# Shaping a nanobody against a superoxide dismutase family protein

A phenylalanine on a β-strand of the target lies beneath side chains from two different loops of the starting nanobody. The target is a superoxide dismutase family protein from an Oscillospiraceae bacterium. All structures and rankings here come from a model's prediction of binding, and none has been measured.

Target sequence: MFVNMTKYAFMEQERAVLYADMNSTDGSGGINGGVFVFNLPEGLYFALELSGLPENSVLPFHVHEGTFCKKAGEKALILPDVSSDSRGNASMQFFIDNAPLWEISGKVIMLHESADGKEPEIACGVLTRIL

Starting nanobody: QVQLQESGGGLVQAGGSLRLSCAASGRHLIIFNTGWYRQAPGKERELVATIDMLDNTYYADSVRGRFTIARDNAKNTVYLQMNSLNPEDTAVYYCNAEALSFRSGELEDYWGQGTQVTVSS

Co-folded model of the target and the binder:
Amino acid sequence: MFVNMTKYAFMEQERAVLYADMNSTDGSGGINGGVFVFNLPEGLYFALELSGLPENSVLPFHVHEGTFCKKAGEKALILPDVSSDSRGNASMQFFIDNAPLWEISGKVIMLHESADGKEPEIACGVLTRIL
Amino acid sequence: QVQLQESGGGLVQAGGSLRLSCAASGRHLIIFNTGWYRQAPGKERELVATIDMLDNTYYADSVRGRFTIARDNAKNTVYLQMNSLNPEDTAVYYCNAEALSFRSGELEDYWGQGTQVTVSS
Repeated sequence: MFVNMTKYAFMEQERAVLYADMNSTDGSGGINGGVFVFNLPEGLYFALELSGLPENSVLPFHVHEGTFCKKAGEKALILPDVSSDSRGNASMQFFIDNAPLWEISGKVIMLHESADGKEPEIACGVLTRIL
Repeated sequence: QVQLQESGGGLVQAGGSLRLSCAASGRHLIIFNTGWYRQAPGKERELVATIDMLDNTYYADSVRGRFTIARDNAKNTVYLQMNSLNPEDTAVYYCNAEALSFRSGELEDYWGQGTQVTVSS
């Protein structure tokens, strides 16, 4: 890809993008998709697309301490719940202004199911800088 | 793939106005930056204006104060309002969209076919 130098100079100033490749925690391959985090002047802009989710569900969504999905630690950042449609898909965008990018870069992002006060882990990815 | 549709070009007298439209969409992608470039005969393509997902804007010095870029999320369309046009604004205007794939994390750069703007003196 060729980037115009004028556009690059203003677009690349202090901006970064994280990407998490999201996959089922049980190895089934049933849940997949991606999460982007854009470091914008106003804060962090999240965009996600997920498939294979429980249908018509509201799912807890968090960044956790740790750098590996199998060794995720305590919740580091509570995000808006992910809502799935009747086909088990979610497409959401939202803004966070209460955490800087460096607090989440390299950390685990986790999707949970909600059942009787329990939040079993169902999908996970690692937020990796791609820009 | 991103599909771009440009419209709104044409012939206008100096001092007049035109409004360009760029509708951009694609499957399994997020379009995070949209804008216009222009290319006059014998010149290199140059950036005119951009807008991101939170409506942060950039304008080239040559158009600042005369051109306004805005987005209508309901229509997935970005508009360039061009006021106080002069003959030096005559060019083919190209819509550009930058997108990232949710499936791969890969960056893609997409261009429209271009729309002619001609400003007569």

Residues are numbered sequentially along each chain, without an antibody numbering scheme. That phenylalanine is target F36, and with nearby F38 it forms an aromatic surface covered by binder I30 and F32 in CDR1 and L100 and F102 in CDR3. In CDR2, binder M53 and L54 reach target Y45. Each variant is built on, and compared with, the best design so far, called the reference.

## 1. G105F

Swapping the CDR3 glycine for phenylalanine, G105F, ranks far worse. Binder G105 only grazes target Y19, F36 and I130, and with a ring in its place the model cannot settle on a pose. The loop may need glycine's small size or its backbone freedom. The starting design remains the reference.

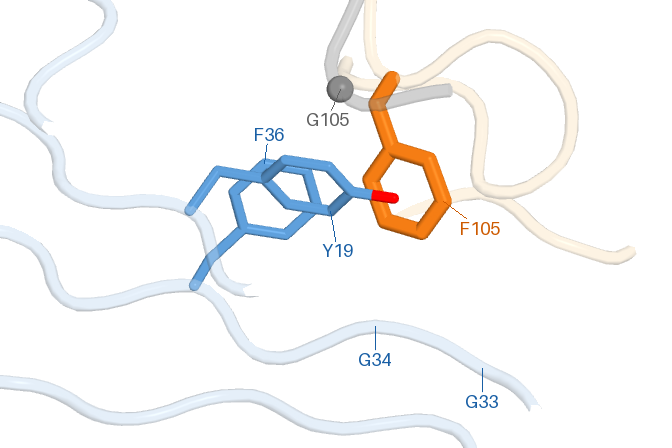
G105F laid onto the earlier pose near target Y19, G33, G34 and F36, with the old side chain gray, the new one orange and target residues blue. Throughout, dashed lines are the polar contacts of just the one model drawn; the text goes by what most predictions agree on, which may be fewer bonds.

## 2. I30L

In CDR1, I30L ranks better and becomes the reference. Leucine keeps isoleucine's contacts with target F36 and F38 and adds A47. It branches one carbon farther from the backbone, which may suit this hydrophobic surface. The pose also shifts, costing binder L54 its contact with target L40, and binder E98 its salt bridge to target K7.

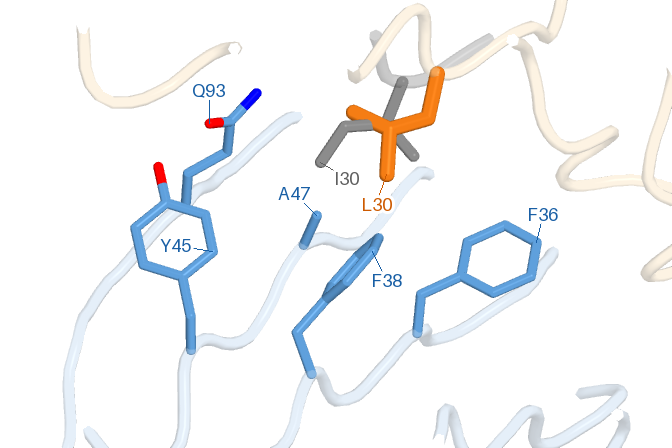
I30L beside target F36, F38, Y45, A47 and Q93.

## 3. F102L

The CDR3 swap F102L ranks far worse and is dropped. Binder F102 rests against target G34, F36, A47, L48 and E49 while its backbone hydrogen-bonds to Y19. With leucine, no pose is reliable. Target glycine and alanine leave room for a broad, flat ring, which a smaller, branched side chain probably cannot replace.

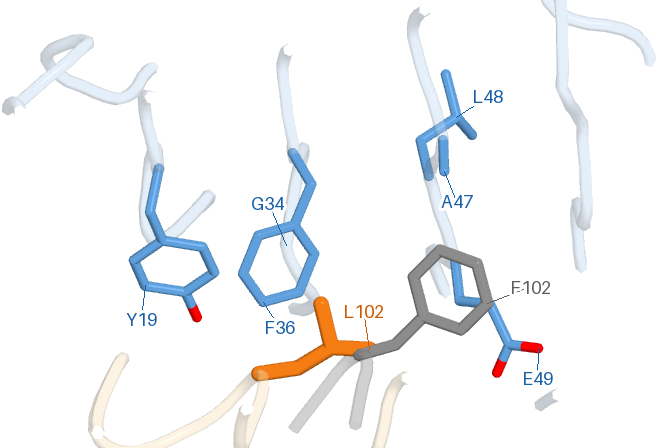
F102L among target Y19, G34, F36, A47, L48 and E49.

## 4. S104T/G105L

Changing two CDR3 neighbors, S104T/G105L, gives a variant that ranks far worse, so the reference stands. Before the swaps, binder S104 makes a backbone hydrogen bond to target Y19, and G105 skims the surface. Afterward the placement is uncertain. Crowding at 105 would fit the first variant, but this pair cannot separate the two effects.

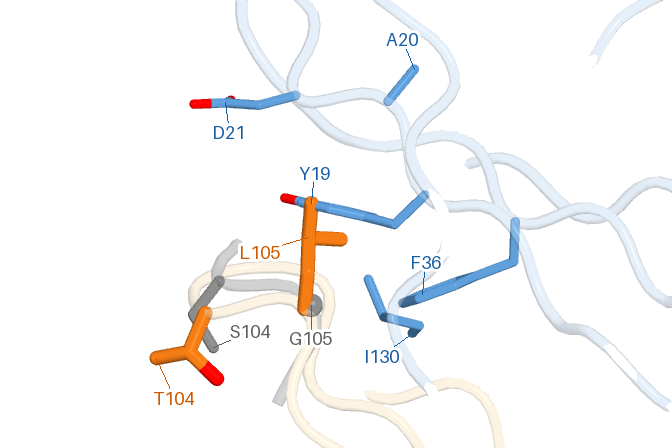
S104T/G105L laid onto the earlier pose near target Y19, A20, D21, F36 and I130.

## 5. F32G/L54G

With F32G in CDR1 and L54G in CDR2, the design ranks far worse and is set aside. Binder F32 lies against target F38, and L54 against target Y45. Neither glycine keeps a consistent contact, and the nanobody adopts a different pose. Losing hydrophobic bulk is a plausible cause, though each swap's share is unknown.

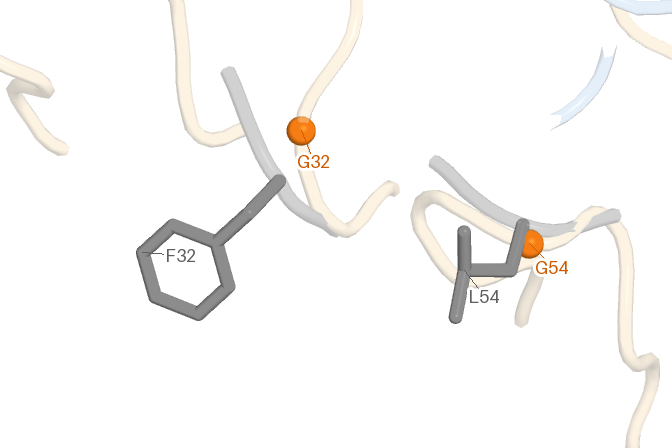
F32G/L54G, with the old binder laid onto the new pose and no target residue close enough to draw.

## 6. Y58R/G105N

Pairing Y58R in CDR2 with G105N in CDR3 ranks far worse, and neither swap is kept. Binder Y58 has no lasting target contact in this reference, and G105 has only its light touch on target Y19, F36 and I130. The variant yields no dependable pose. Replacing the glycine is again a suspect, but the new charge could also contribute.

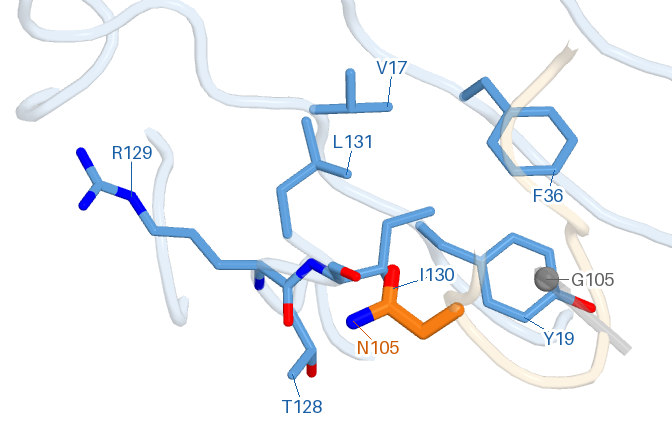
G105N laid onto the earlier pose near target V17, Y19, F36, T128, R129, I130 and L131.

## 7. L100I

The isomer swap L100I, in CDR3, ranks far worse and is discarded. Leucine spans target F36 and F38, whereas isoleucine reaches only F36. As the pose shifts, binder F102 trades its packing against target G34 for a backbone hydrogen bond with it, and binder S104 loses its bond to target Y19. The branching that suits position 30 seems to suit this position too.

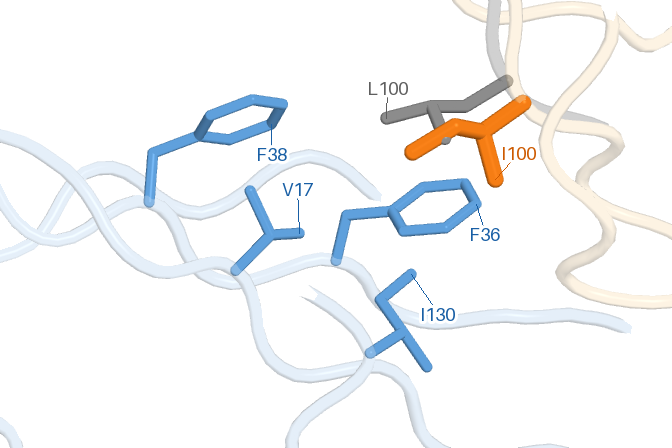
L100I beside target V17, F36, F38 and I130.

## 8. L54F/S104T

Combining L54F in CDR2 with S104T in CDR3 ranks better, and both swaps enter the reference. Where leucine meets only target Y45, phenylalanine covers F38, L40 and Y45. Threonine gives up serine's backbone bond to target Y19 and just brushes that residue. Elsewhere, binder F102 gains a backbone-to-backbone hydrogen bond with target G34, and binder L30 leaves target F36. The wider aromatic contact is an appealing explanation, but neither swap is tested alone.

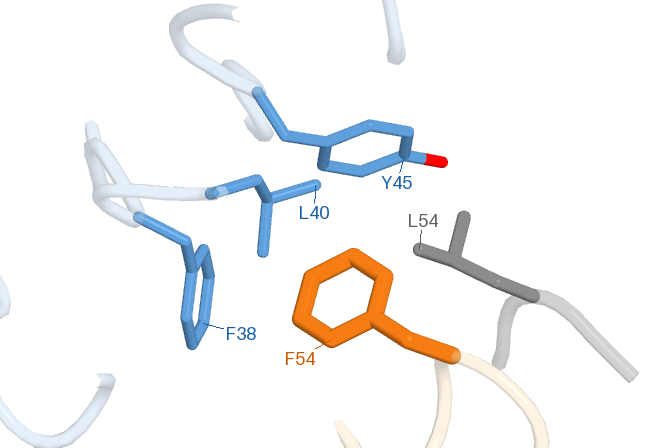
L54F beside target F38, L40 and Y45.

## 9. T104N

At the same CDR3 position, T104N ranks about level with the reference, so threonine stays. Asparagine turns the faint contact with target Y19 back into a backbone hydrogen bond. That bond apparently adds little to predicted binding, and the position accepts either small polar side chain.

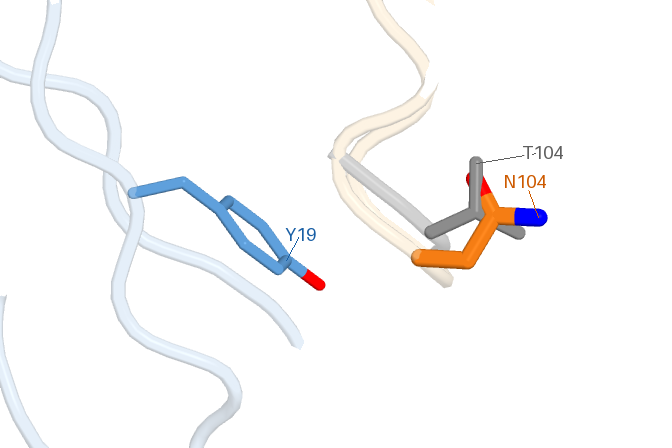
T104N next to target Y19.

## 10. F54Y

Adding a hydroxyl in CDR2 through F54Y ranks far worse, and phenylalanine is retained. Of target F38, L40 and Y45, tyrosine holds only L40. The pose shifts, and binder L30 returns to target F36. A hydroxyl needs both room and a hydrogen-bond partner, and this hydrophobic patch may lack one or the other.

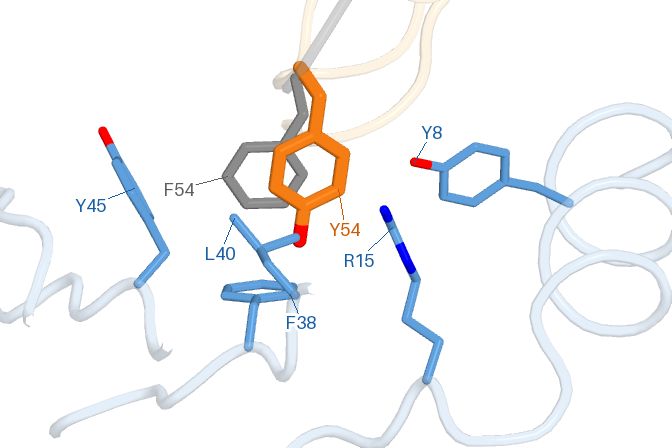
F54Y with target Y8, R15, F38, L40 and Y45.

## 11. L29R

The CDR1 swap L29R ranks better and is carried forward. Neither leucine nor arginine stays in touch with the target, so the contacts do not explain the gain. An indirect effect on the loop is possible.

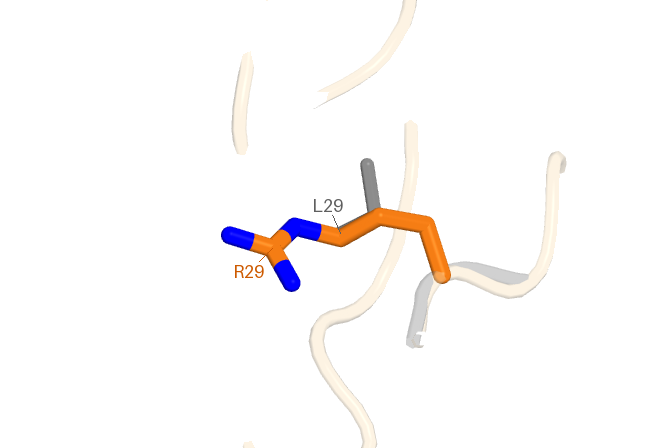
L29R, with no target residue close enough to draw.

## 12. F102L

Tried on the updated reference, F102L again ranks far worse and is not kept. The phenylalanine now has backbone bonds to both target Y19 and G34, along with its packing from G34 and F36 across to A47, L48 and E49. Leucine leaves the pose unresolved. The swaps gained elsewhere evidently do not make up for the ring.

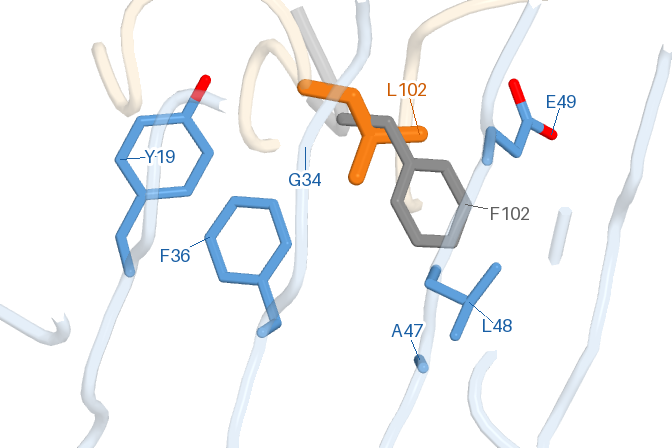
F102L among target Y19, G34, F36, A47, L48 and E49.

## 13. Y58H/F102R

Y58H in CDR2 together with F102R in CDR3 ranks far worse, leaving the reference unchanged. Binder Y58 by now leans on target Y8, while F102 occupies its site around target F36. The model cannot place the variant with confidence. Arginine brings charge and flexibility to a largely nonpolar site, which is a likely problem, although the effect of histidine is not isolated.

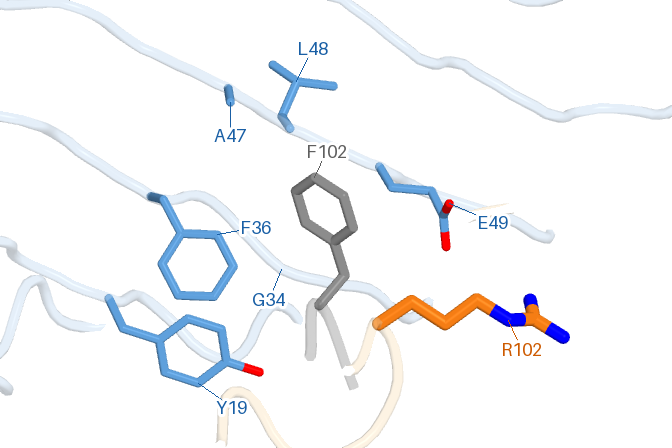
F102R laid onto the earlier pose among target Y19, G34, F36, A47, L48 and E49.

## 14. G105N

On its own, the CDR3 swap G105N ranks far worse, so glycine stays. Asparagine presses against target Y19, F36 and I130, which glycine only skims, and binder L30 regains target F36. However, binder F102 loses its backbone bond with target G34. A side chain at 105 may disturb how the loop sits, so fuller contact need not mean stronger predicted binding.

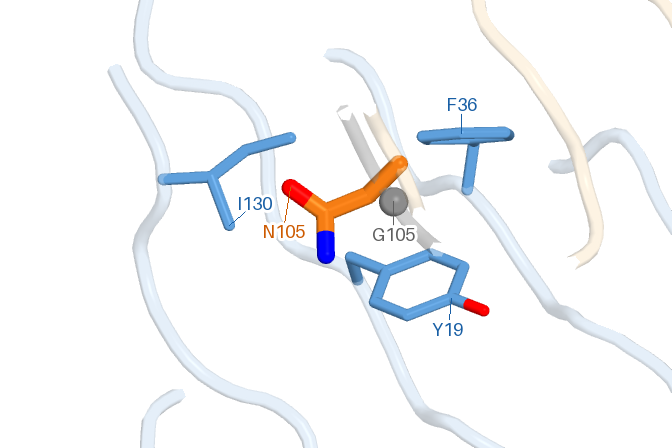
G105N beside target Y19, F36 and I130.

## 15. F54I/G105W

The combination F54I/G105W, in CDR2 and CDR3, ranks far worse and is not adopted. It removes the ring covering target F38, L40 and Y45 and puts the largest side chain where glycine lies close to target Y19, F36 and I130. No trustworthy pose emerges, and either swap could be responsible.

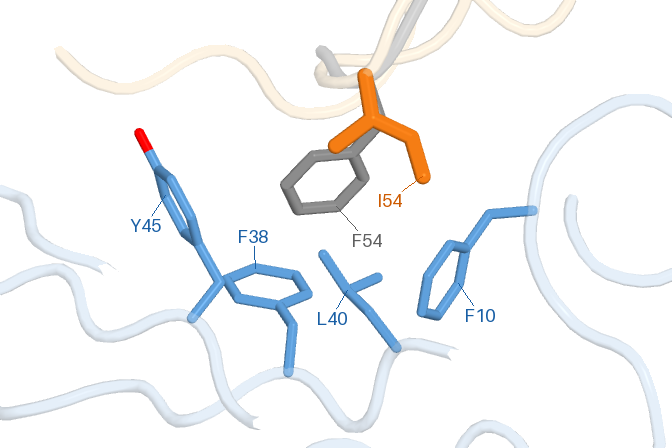
F54I laid onto the earlier pose near target F10, F38, L40 and Y45.

## What this target wants

The best design is variant 11, which carries L29R/I30L/L54F/S104T. It ranks far better than the start, and its interface is predicted with confidence.

Final nanobody: QVQLQESGGGLVQAGGSLRLSCAASGRHRLIFNTGWYRQAPGKERELVATIDMFDNTYYADSVRGRFTIARDNAKNTVYLQMNSLNPEDTAVYYCNAEALSFRTGELEDYWGQGTQVTVSS

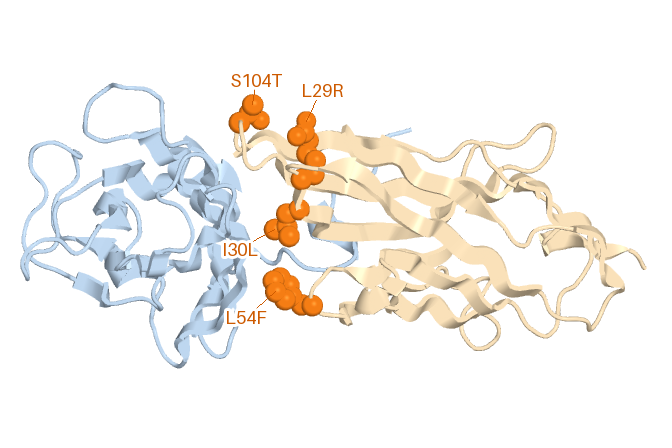
The final complex, with the target pale blue, the binder pale orange and side chains that differ from the start as orange spheres.

The predictions favor closely fitted hydrophobic side chains over the target's strands. In CDR3, they favor phenylalanine at 102, beside target F36 and with backbone bonds to target Y19 and G34, and leucine at 100, spanning target F36 and F38. In CDR1, leucine at 30 meets target F38 and A47, with binder F32 alongside. In CDR2, phenylalanine at 54 covers target F38, L40 and Y45. Binder position 104 takes threonine or asparagine about equally well, and arginine is preferred to leucine at 29 for reasons that remain unclear.

The predictions argue against losing the ring at binder position 102, isoleucine at 100, tyrosine at 54, and stripping 32 and 54 to glycine together. They also favor leaving binder G105 alone, since every variant that gives it a side chain ranks far worse.